Engineer: The target is a site-specific integrase from Sulfurimonas.

Target sequence: MKIQRIKKSITEKEYKKLMAYARGDEDIKEFNQKRFFKIFSLLYYSGLRVNEITQIKYSHVDDIIQNGETVVISHKTKMERVLYFSESAIKEIKKYFTYAENELDNFCITSWGNPKKTFHEISLIQLVNKYMKQILGTGFTSHSFRQGLITEMGSRSVNPRIIQSFIGHKNINTTLGYIRPTEDDIKNSLVR

Starting minibinder: MTFREKFIERLIELMREKLRAVIEEEGLDEDYDINGLAEDDAYDFIRNNGDDADEELEKLKAEQ

Computed backbone of the complex, before any changes:
Amino acid sequence: MKIQRIKKSITEKEYKKLMAYARGDEDIKEFNQKRFFKIFSLLYYSGLRVNEITQIKYSHVDDIIQNGETVVISHKTKMERVLYFSESAIKEIKKYFTYAENELDNFCITSWGNPKKTFHEISLIQLVNKYMKQILGTGFTSHSFRQGLITEMGSRSVNPRIIQSFIGHKNINTTLGYIRPTEDDIKNSLVR
Amino acid sequence: MTFREKFIERLIELMREKLRAVIEEEGLDEDYDINGLAEDDAYDFIRNNGDDADEELEKLKAEQ
Repeated sequence: MKIQRIKKSITEKEYKKLMAYARGDEDIKEFNQKRFFKIFSLLYYSGLRVNEITQIKYSHVDDIIQNGETVVISHKTKMERVLYFSESAIKEIKKYFTYAENELDNFCITSWGNPKKTFHEISLIQLVNKYMKQILGTGFTSHSFRQGLITEMGSRSVNPRIIQSFIGHKNINTTLGYIRPTEDDIKNSLVR
Repeated sequence: MTFREKFIERLIELMREKLRAVIEEEGLDEDYDINGLAEDDAYDFIRNNGDDADEELEKLKAEQ
């Protein structure tokens, strides 16, 4: 089995660096800047895979803003799952999504000029990986967002089954593979 | 062939290379229309990054 480099996780610091980069780029066109904000705010707060955010419509975002939750289809299991959002997540997402009632059936992440055609998953992965490398450096990919979220939940001792349910992993071992206790975590967990 | 035509052709080629790299890195096994997607991505890049074809091409080359 080939040994893989450990991929880096996104924290709030890295997220803010991404958003500040796009905000400060004087040459970025408005469409691309708005798309950048939509992509990265969804990846950071939702725990969705890139191929799942290509399927997000403004109706999903409206659910998030109004109710703090939305229903998506998991890519791996093809089953529905509910995503939940904190008030701080809702406040941040609300900044970047503007839509009319007649746009609710439109995809949020599109290539230029066609709101009915979602951005293809491999193209979006390429675009995300390009920005991550350019802004944050090597080791950061579209997978870094889910890894960071799972790792943070694990470090707060969230039950792995809860993490599995939220993220939509079919096999709990996939979730456990992201949980990396420190030596201090082990020492602090001693009950005897 | 005009400079603009050569730039677009080169940009499409670069997009194909990047998309193939994504497919390999992600372990994807579907039969993608790579040529069509590369063309779409090249035009998306042009529309979002302005009219300076030479400068954008050099930026893309430097990323390899």

Analyst: All structures and binding changes here are computed predictions, with no measurement to confirm them.

Engineer: What does p.Leu19Phe + p.Tyr32Val + p.Asn48Gln do to the binder?

Analyst: It is expected to hurt. The edits enlarge a helix 1 side chain, remove a loop aromatic and lengthen a helix 2 amide. Neither design has a reliable placement on the target, so contacts cannot explain why. The start remains the incumbent.

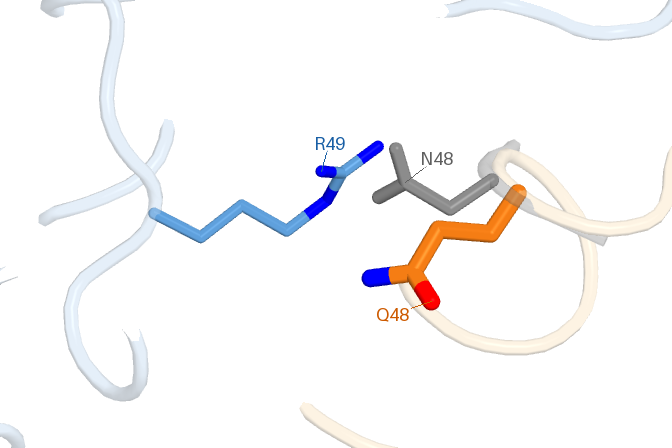
Binder edit p.Asn48Gln near target Arg49, with the old binder overlaid on the new pose, the old side chain gray, the new orange and the target's blue. In every panel, a dashed line is a polar contact in that particular model; the text goes by what most predictions agree on, which may be fewer bonds.

Engineer: And p.Val22Ile + p.Asn48His?

Analyst: This variant is computed to be unfavorable. Helix 1 gains a little nonpolar bulk and helix 2 an imidazole ring, but the binder's position stays uncertain, leaving no structural explanation.

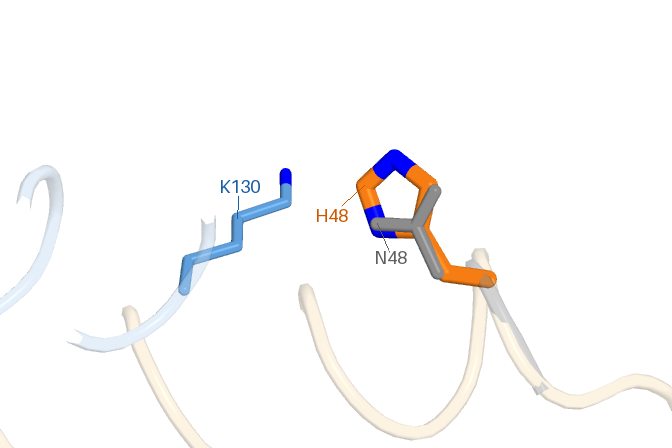
Binder edit p.Asn48His near target Lys130, with the old binder overlaid on the new pose.

Engineer: What about p.Leu19Lys + p.Ile23Arg + p.Tyr32Ala?

Analyst: Those edits are expected to hurt. Hydrophobic residues in helix 1 become positively charged, and the loop loses its ring. That may remove useful nonpolar surface, though neither design docks clearly enough to tell.

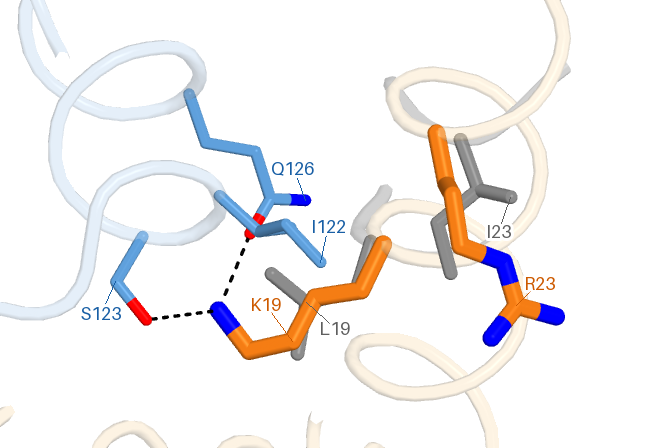
Binder edits p.Leu19Lys + p.Ile23Arg with target Ile122, Ser123 and Gln126.

Engineer: How does p.Leu28Phe + p.Tyr43Lys fare?

Analyst: It is expected to help, and becomes the incumbent. A defined interface appears, with the binder's loop residue Phe28 resting against target Ile122 and Ile125. A broad nonpolar ring plausibly suits these helical isoleucines. Binder Lys43, in helix 2, makes no consistent contact, but removing its tyrosine could also matter.

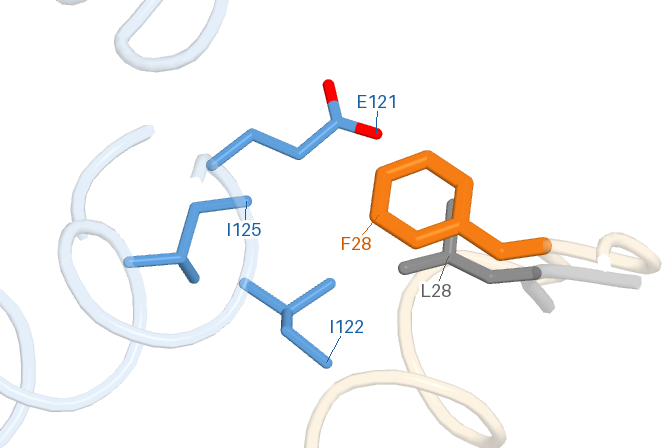
Binder edit p.Leu28Phe with target Glu121, Ile122 and Ile125.

Engineer: On that background, what of p.Lys18Thr + p.Asn49Gln?

Analyst: The pair is computed to be unfavorable. In the incumbent, Lys18 of helix 1 lies against target Gln126, while loop residue Asn49 only grazes target Lys29 and Asn32. The variant no longer docks reliably. Threonine may lack lysine's reach, though either edit could be responsible.

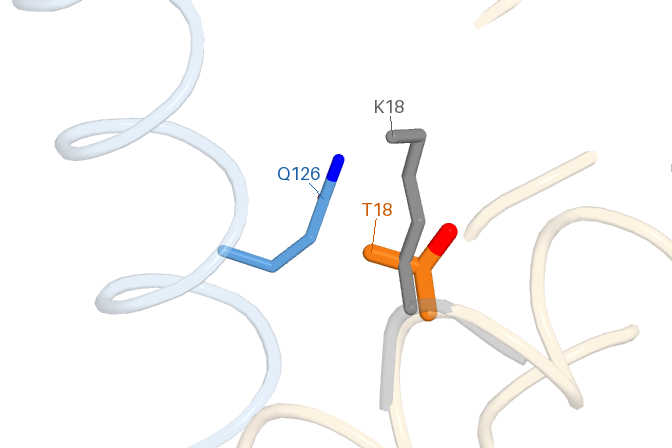
Binder edit p.Lys18Thr with target Gln126.

Engineer: What happens with p.Leu37Ile + p.Arg47Phe?

Analyst: This is computed to be favorable, and both helix 2 edits carry forward. Binder Ile37 meets target His120 and Ile122, as the leucine does. Binder Arg47 leans on target Trp112 and hydrogen-bonds to its backbone; Phe47 gives up that bond but nestles against target Phe31, Trp112 and Gly113. Binder Asp44 also gains contact with target Phe119. A ring seems suited to this aromatic patch, although the edits share the credit.

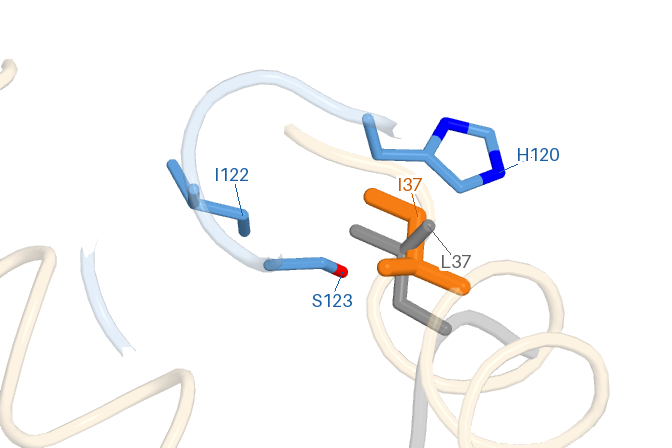
Binder edit p.Leu37Ile with target His120, Ile122 and Ser123.

Engineer: And p.Ile23Val + p.Ile37Asn?

Analyst: That is expected to hurt badly. The incumbent's Ile23, in helix 1, and Ile37 both press on target Ile122. Shortening one and making the other polar probably strips away its hydrophobic cover, and the variant has no dependable placement.

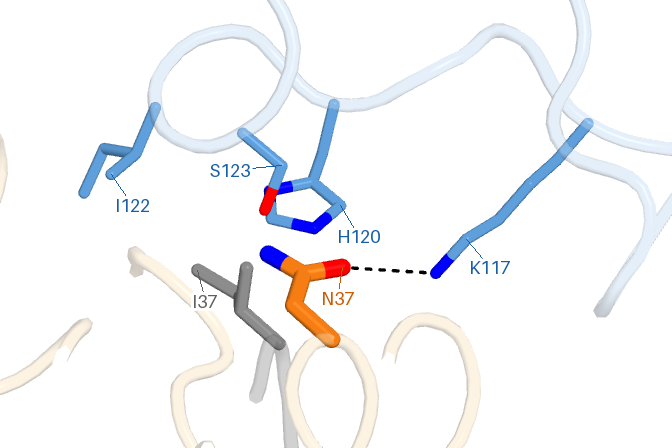
Binder edit p.Ile37Asn with target Lys117, His120, Ile122 and Ser123.

Engineer: What does p.Glu25Asp + p.Asp44His do?

Analyst: It is computed to be strongly unfavorable. Binder position 25, in helix 1, keeps its salt bridge to target Arg5. Binder Asp44, however, forms a salt bridge with target Arg35 and a hydrogen bond to the target's Trp112 backbone, and touches target Phe119. Histidine trades all that for packing and a hydrogen bond at target Ser111. Binder Phe47 and Asn48 also lose touch with target Gly113 and Asn32, respectively. The missing carboxylate at 44 is the likelier cause.

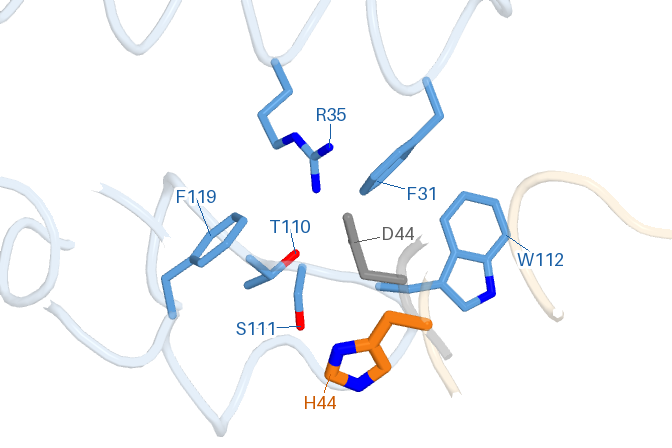
Binder edit p.Asp44His with target Arg35, Ser111, Trp112 and Phe119.

Engineer: How about p.Ile37Met + p.Glu63Asp?

Analyst: The variant is expected to hurt. Binder Met37 still reaches target His120 and Ile122. In helix 3, Glu63 contacts target Lys130 and makes a backbone hydrogen bond with target Lys133, whereas the shorter Asp63 only skims them. Binder Asp44 loses target Phe119, and binder Phe47 loses target Gly113. These losses may outweigh relief of the repulsion between binder Glu30 and target Glu121.

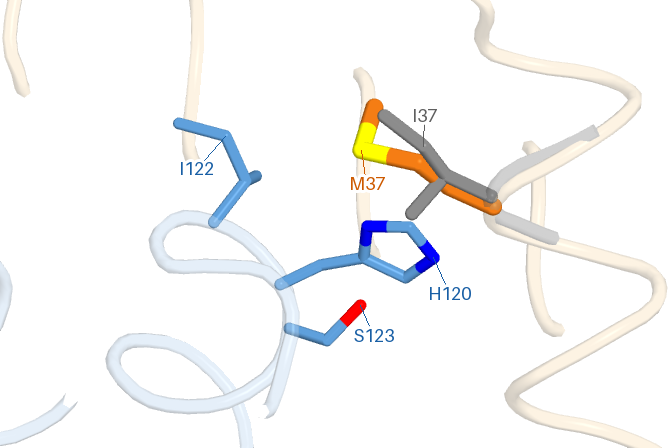
Binder edit p.Ile37Met with target His120, Ile122 and Ser123.

Engineer: And p.Ile37Leu + p.Asn48Gln?

Analyst: Together they are computed to be unfavorable. The restored leucine keeps the same partners. Binder Asn48 sits against target Phe31 and Asn32; glutamine adds a backbone hydrogen bond with Asn32 but leaves Phe31. Binder Asp44 again loses target Phe119. Reduced contact with the target's aromatic rings may be the cost.

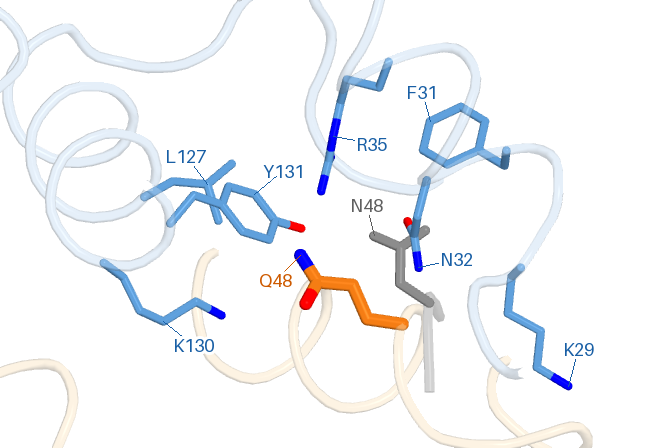
Binder edit p.Asn48Gln with target Lys29, Phe31, Asn32 and Arg35.

Engineer: What comes of p.Glu30Trp + p.Tyr32Phe?

Analyst: These loop edits are expected to hurt. Binder Trp30 removes the like charge beside target Glu121 but finds no lasting partner. Binder Phe32 touches target His120 as well as Ile122, yet lacks the hydroxyl for tyrosine's hydrogen bond to Glu121. That bond may be worth more than the charge relief.

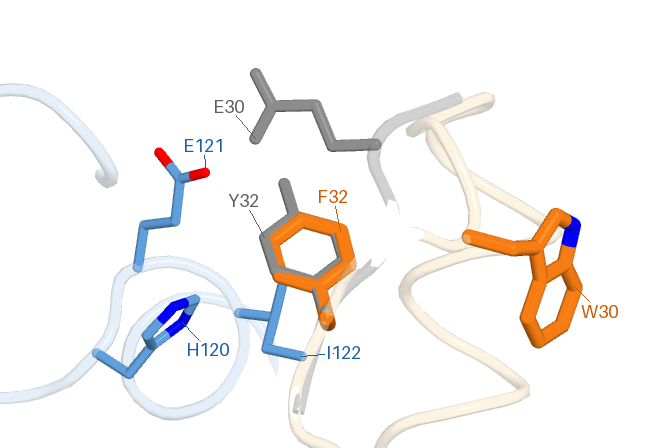
Binder edits p.Glu30Trp + p.Tyr32Phe with target His120, Glu121 and Ile122.

Engineer: How does p.Ile37Thr + p.Leu60Ala compare?

Analyst: It is computed to be highly unfavorable. The incumbent's Ile37 covers target His120 and Ile122, and its helix 3 Leu60 lies along target Lys130. With both shortened, the docking becomes uncertain. As with asparagine, a polar side chain at 37 seems poorly suited, although neither appears as a lone edit.

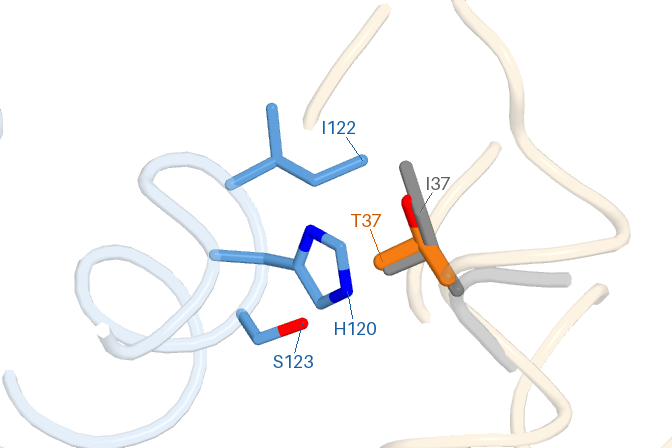
Binder edit p.Ile37Thr with target His120, Ile122 and Ser123.

Engineer: What about p.Val22Thr + p.Ile37Val?

Analyst: This one is expected to hurt. Binder Val22 fits against target Ile122, Ile125 and Gln126; threonine keeps Ile122 and hydrogen-bonds to Gln126 but loses Ile125. Binder Val37 retains target His120 and falls short of Ile122. Nearby contacts shift too, with binder Lys18 and Glu26 trading packing for hydrogen bonds to target Gln126 and Asn129. The new polar bonds apparently do not repay the lost nonpolar contact.

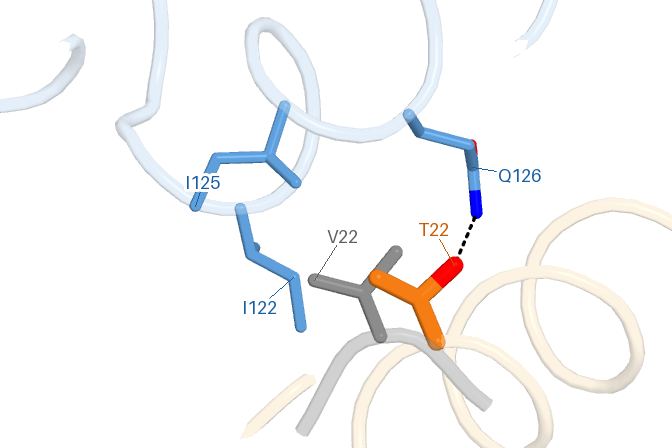
Binder edit p.Val22Thr with target Ile122, Ile125 and Gln126.

Engineer: And p.Lys18Arg + p.Glu25Gln + p.Phe47Leu?

Analyst: The combination is computed to be unfavorable. Binder Arg18 preserves contact with target Gln126, but neutral Gln25 forfeits the salt bridge to target Arg5. Binder Leu47 merely brushes target Trp112, where phenylalanine spans the aromatic patch. Binder Glu26 gains a hydrogen bond to target Ser142, while packing thins elsewhere. The lost charge and lost ring are both plausible causes.

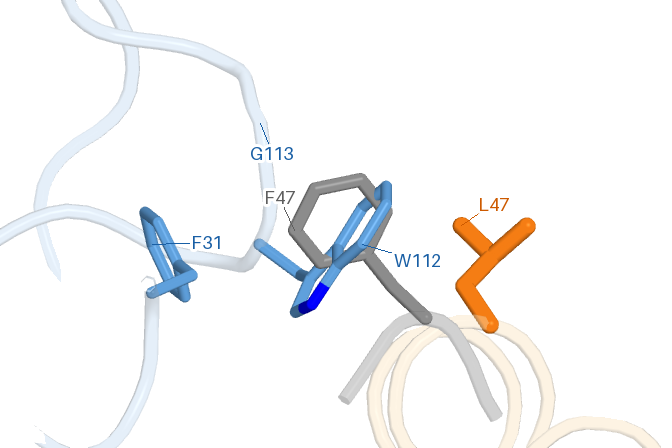
Binder edit p.Phe47Leu with target Phe31, Trp112 and Gly113.

Engineer: What is the effect of p.Glu26Asp + p.Phe47Asp?

Analyst: It is expected to hurt severely. The incumbent's Glu26, in helix 1, touches and hydrogen-bonds to target His143, which aspartate may be too short to reach. At binder position 47, a small charged group replaces the ring facing target Phe31 and Trp112. No reliable binding arrangement remains.

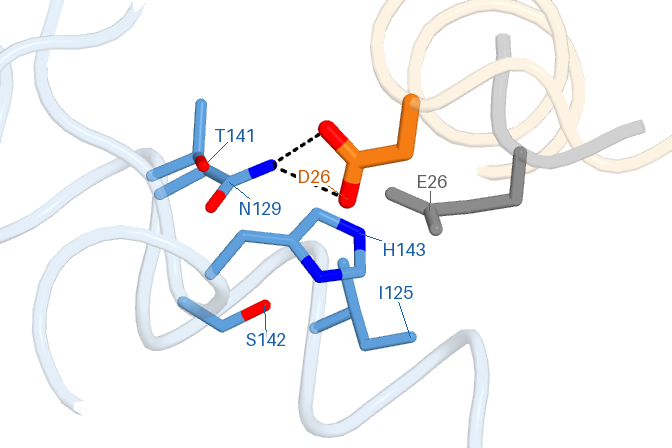
Binder edit p.Glu26Asp with target Ile125, Asn129, Ser142 and His143.

Engineer: How about p.Glu30Lys + p.Gly50Pro + p.Leu60Phe?

Analyst: This variant is expected to help, and becomes the incumbent. Binder Lys30 turns the like-charge pairing with target Glu121 into a salt bridge and hydrogen-bonds to target His75. In helix 3, Pro50 gains contact with target Lys29, while Phe60 loses leucine's contact with target Lys130. Binder Asp51 now nears the like-charged target Asp27, and binder Asp44 and Phe47 lose target Phe119 and Gly113. The charge reversal is an appealing explanation, but no variant isolates it.

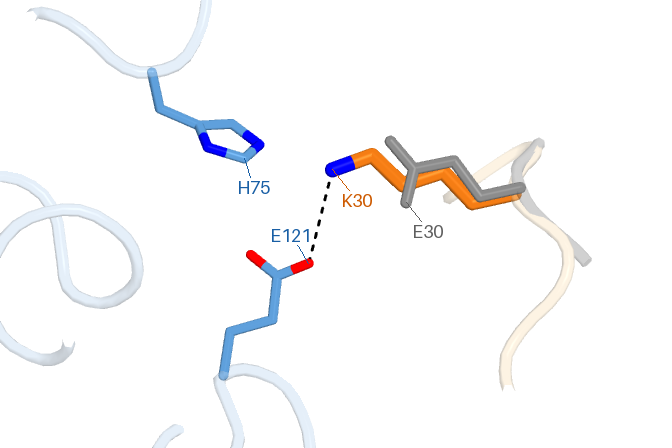
Binder edit p.Glu30Lys with target His75 and Glu121.

Engineer: Which design is best overall?

Analyst: The one carrying p.Leu28Phe + p.Glu30Lys + p.Leu37Ile + p.Tyr43Lys + p.Arg47Phe + p.Gly50Pro + p.Leu60Phe. Relative to the start, these edits are computed to be strongly favorable, and the interface is predicted with confidence.

Final sequence: MTFREKFIERLIELMREKLRAVIEEEGFDKDYDINGIAEDDAKDFIFNNPDDADEELEKFKAEQ

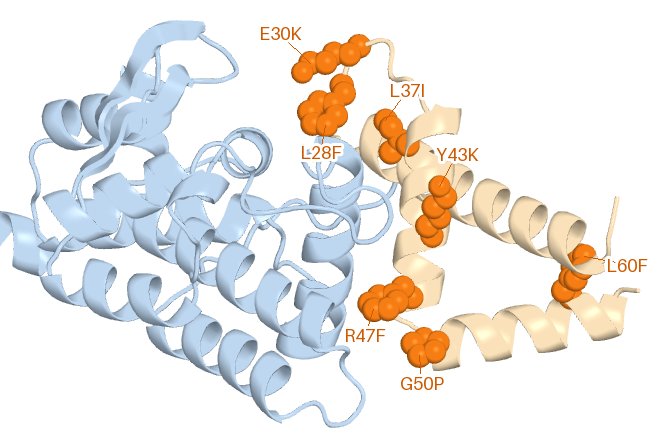
The whole final complex, with the target pale blue, the binder pale orange and side chains that differ from the start as orange spheres.

Engineer: What does this target want from a binder?

Analyst: Because the edits come in groups, each position's role is an inference. The predictions favor hydrophobic cover for target Ile122 and Ile125, supplied by binder Leu19, Val22, Ile23, Phe28 and Ile37, plus an aromatic ring at binder position 47 against target Trp112.

Around that core they favor matched polar partners: an acid at binder 44 for target Arg35, a positive charge at 30 and a tyrosine at 32 for target Glu121, and glutamate's reach at 26 for target His143. They disfavor smaller or polar residues in the hydrophobic cluster, especially asparagine or threonine at 37, as well as losing the carboxylate at 44 or the ring at 47.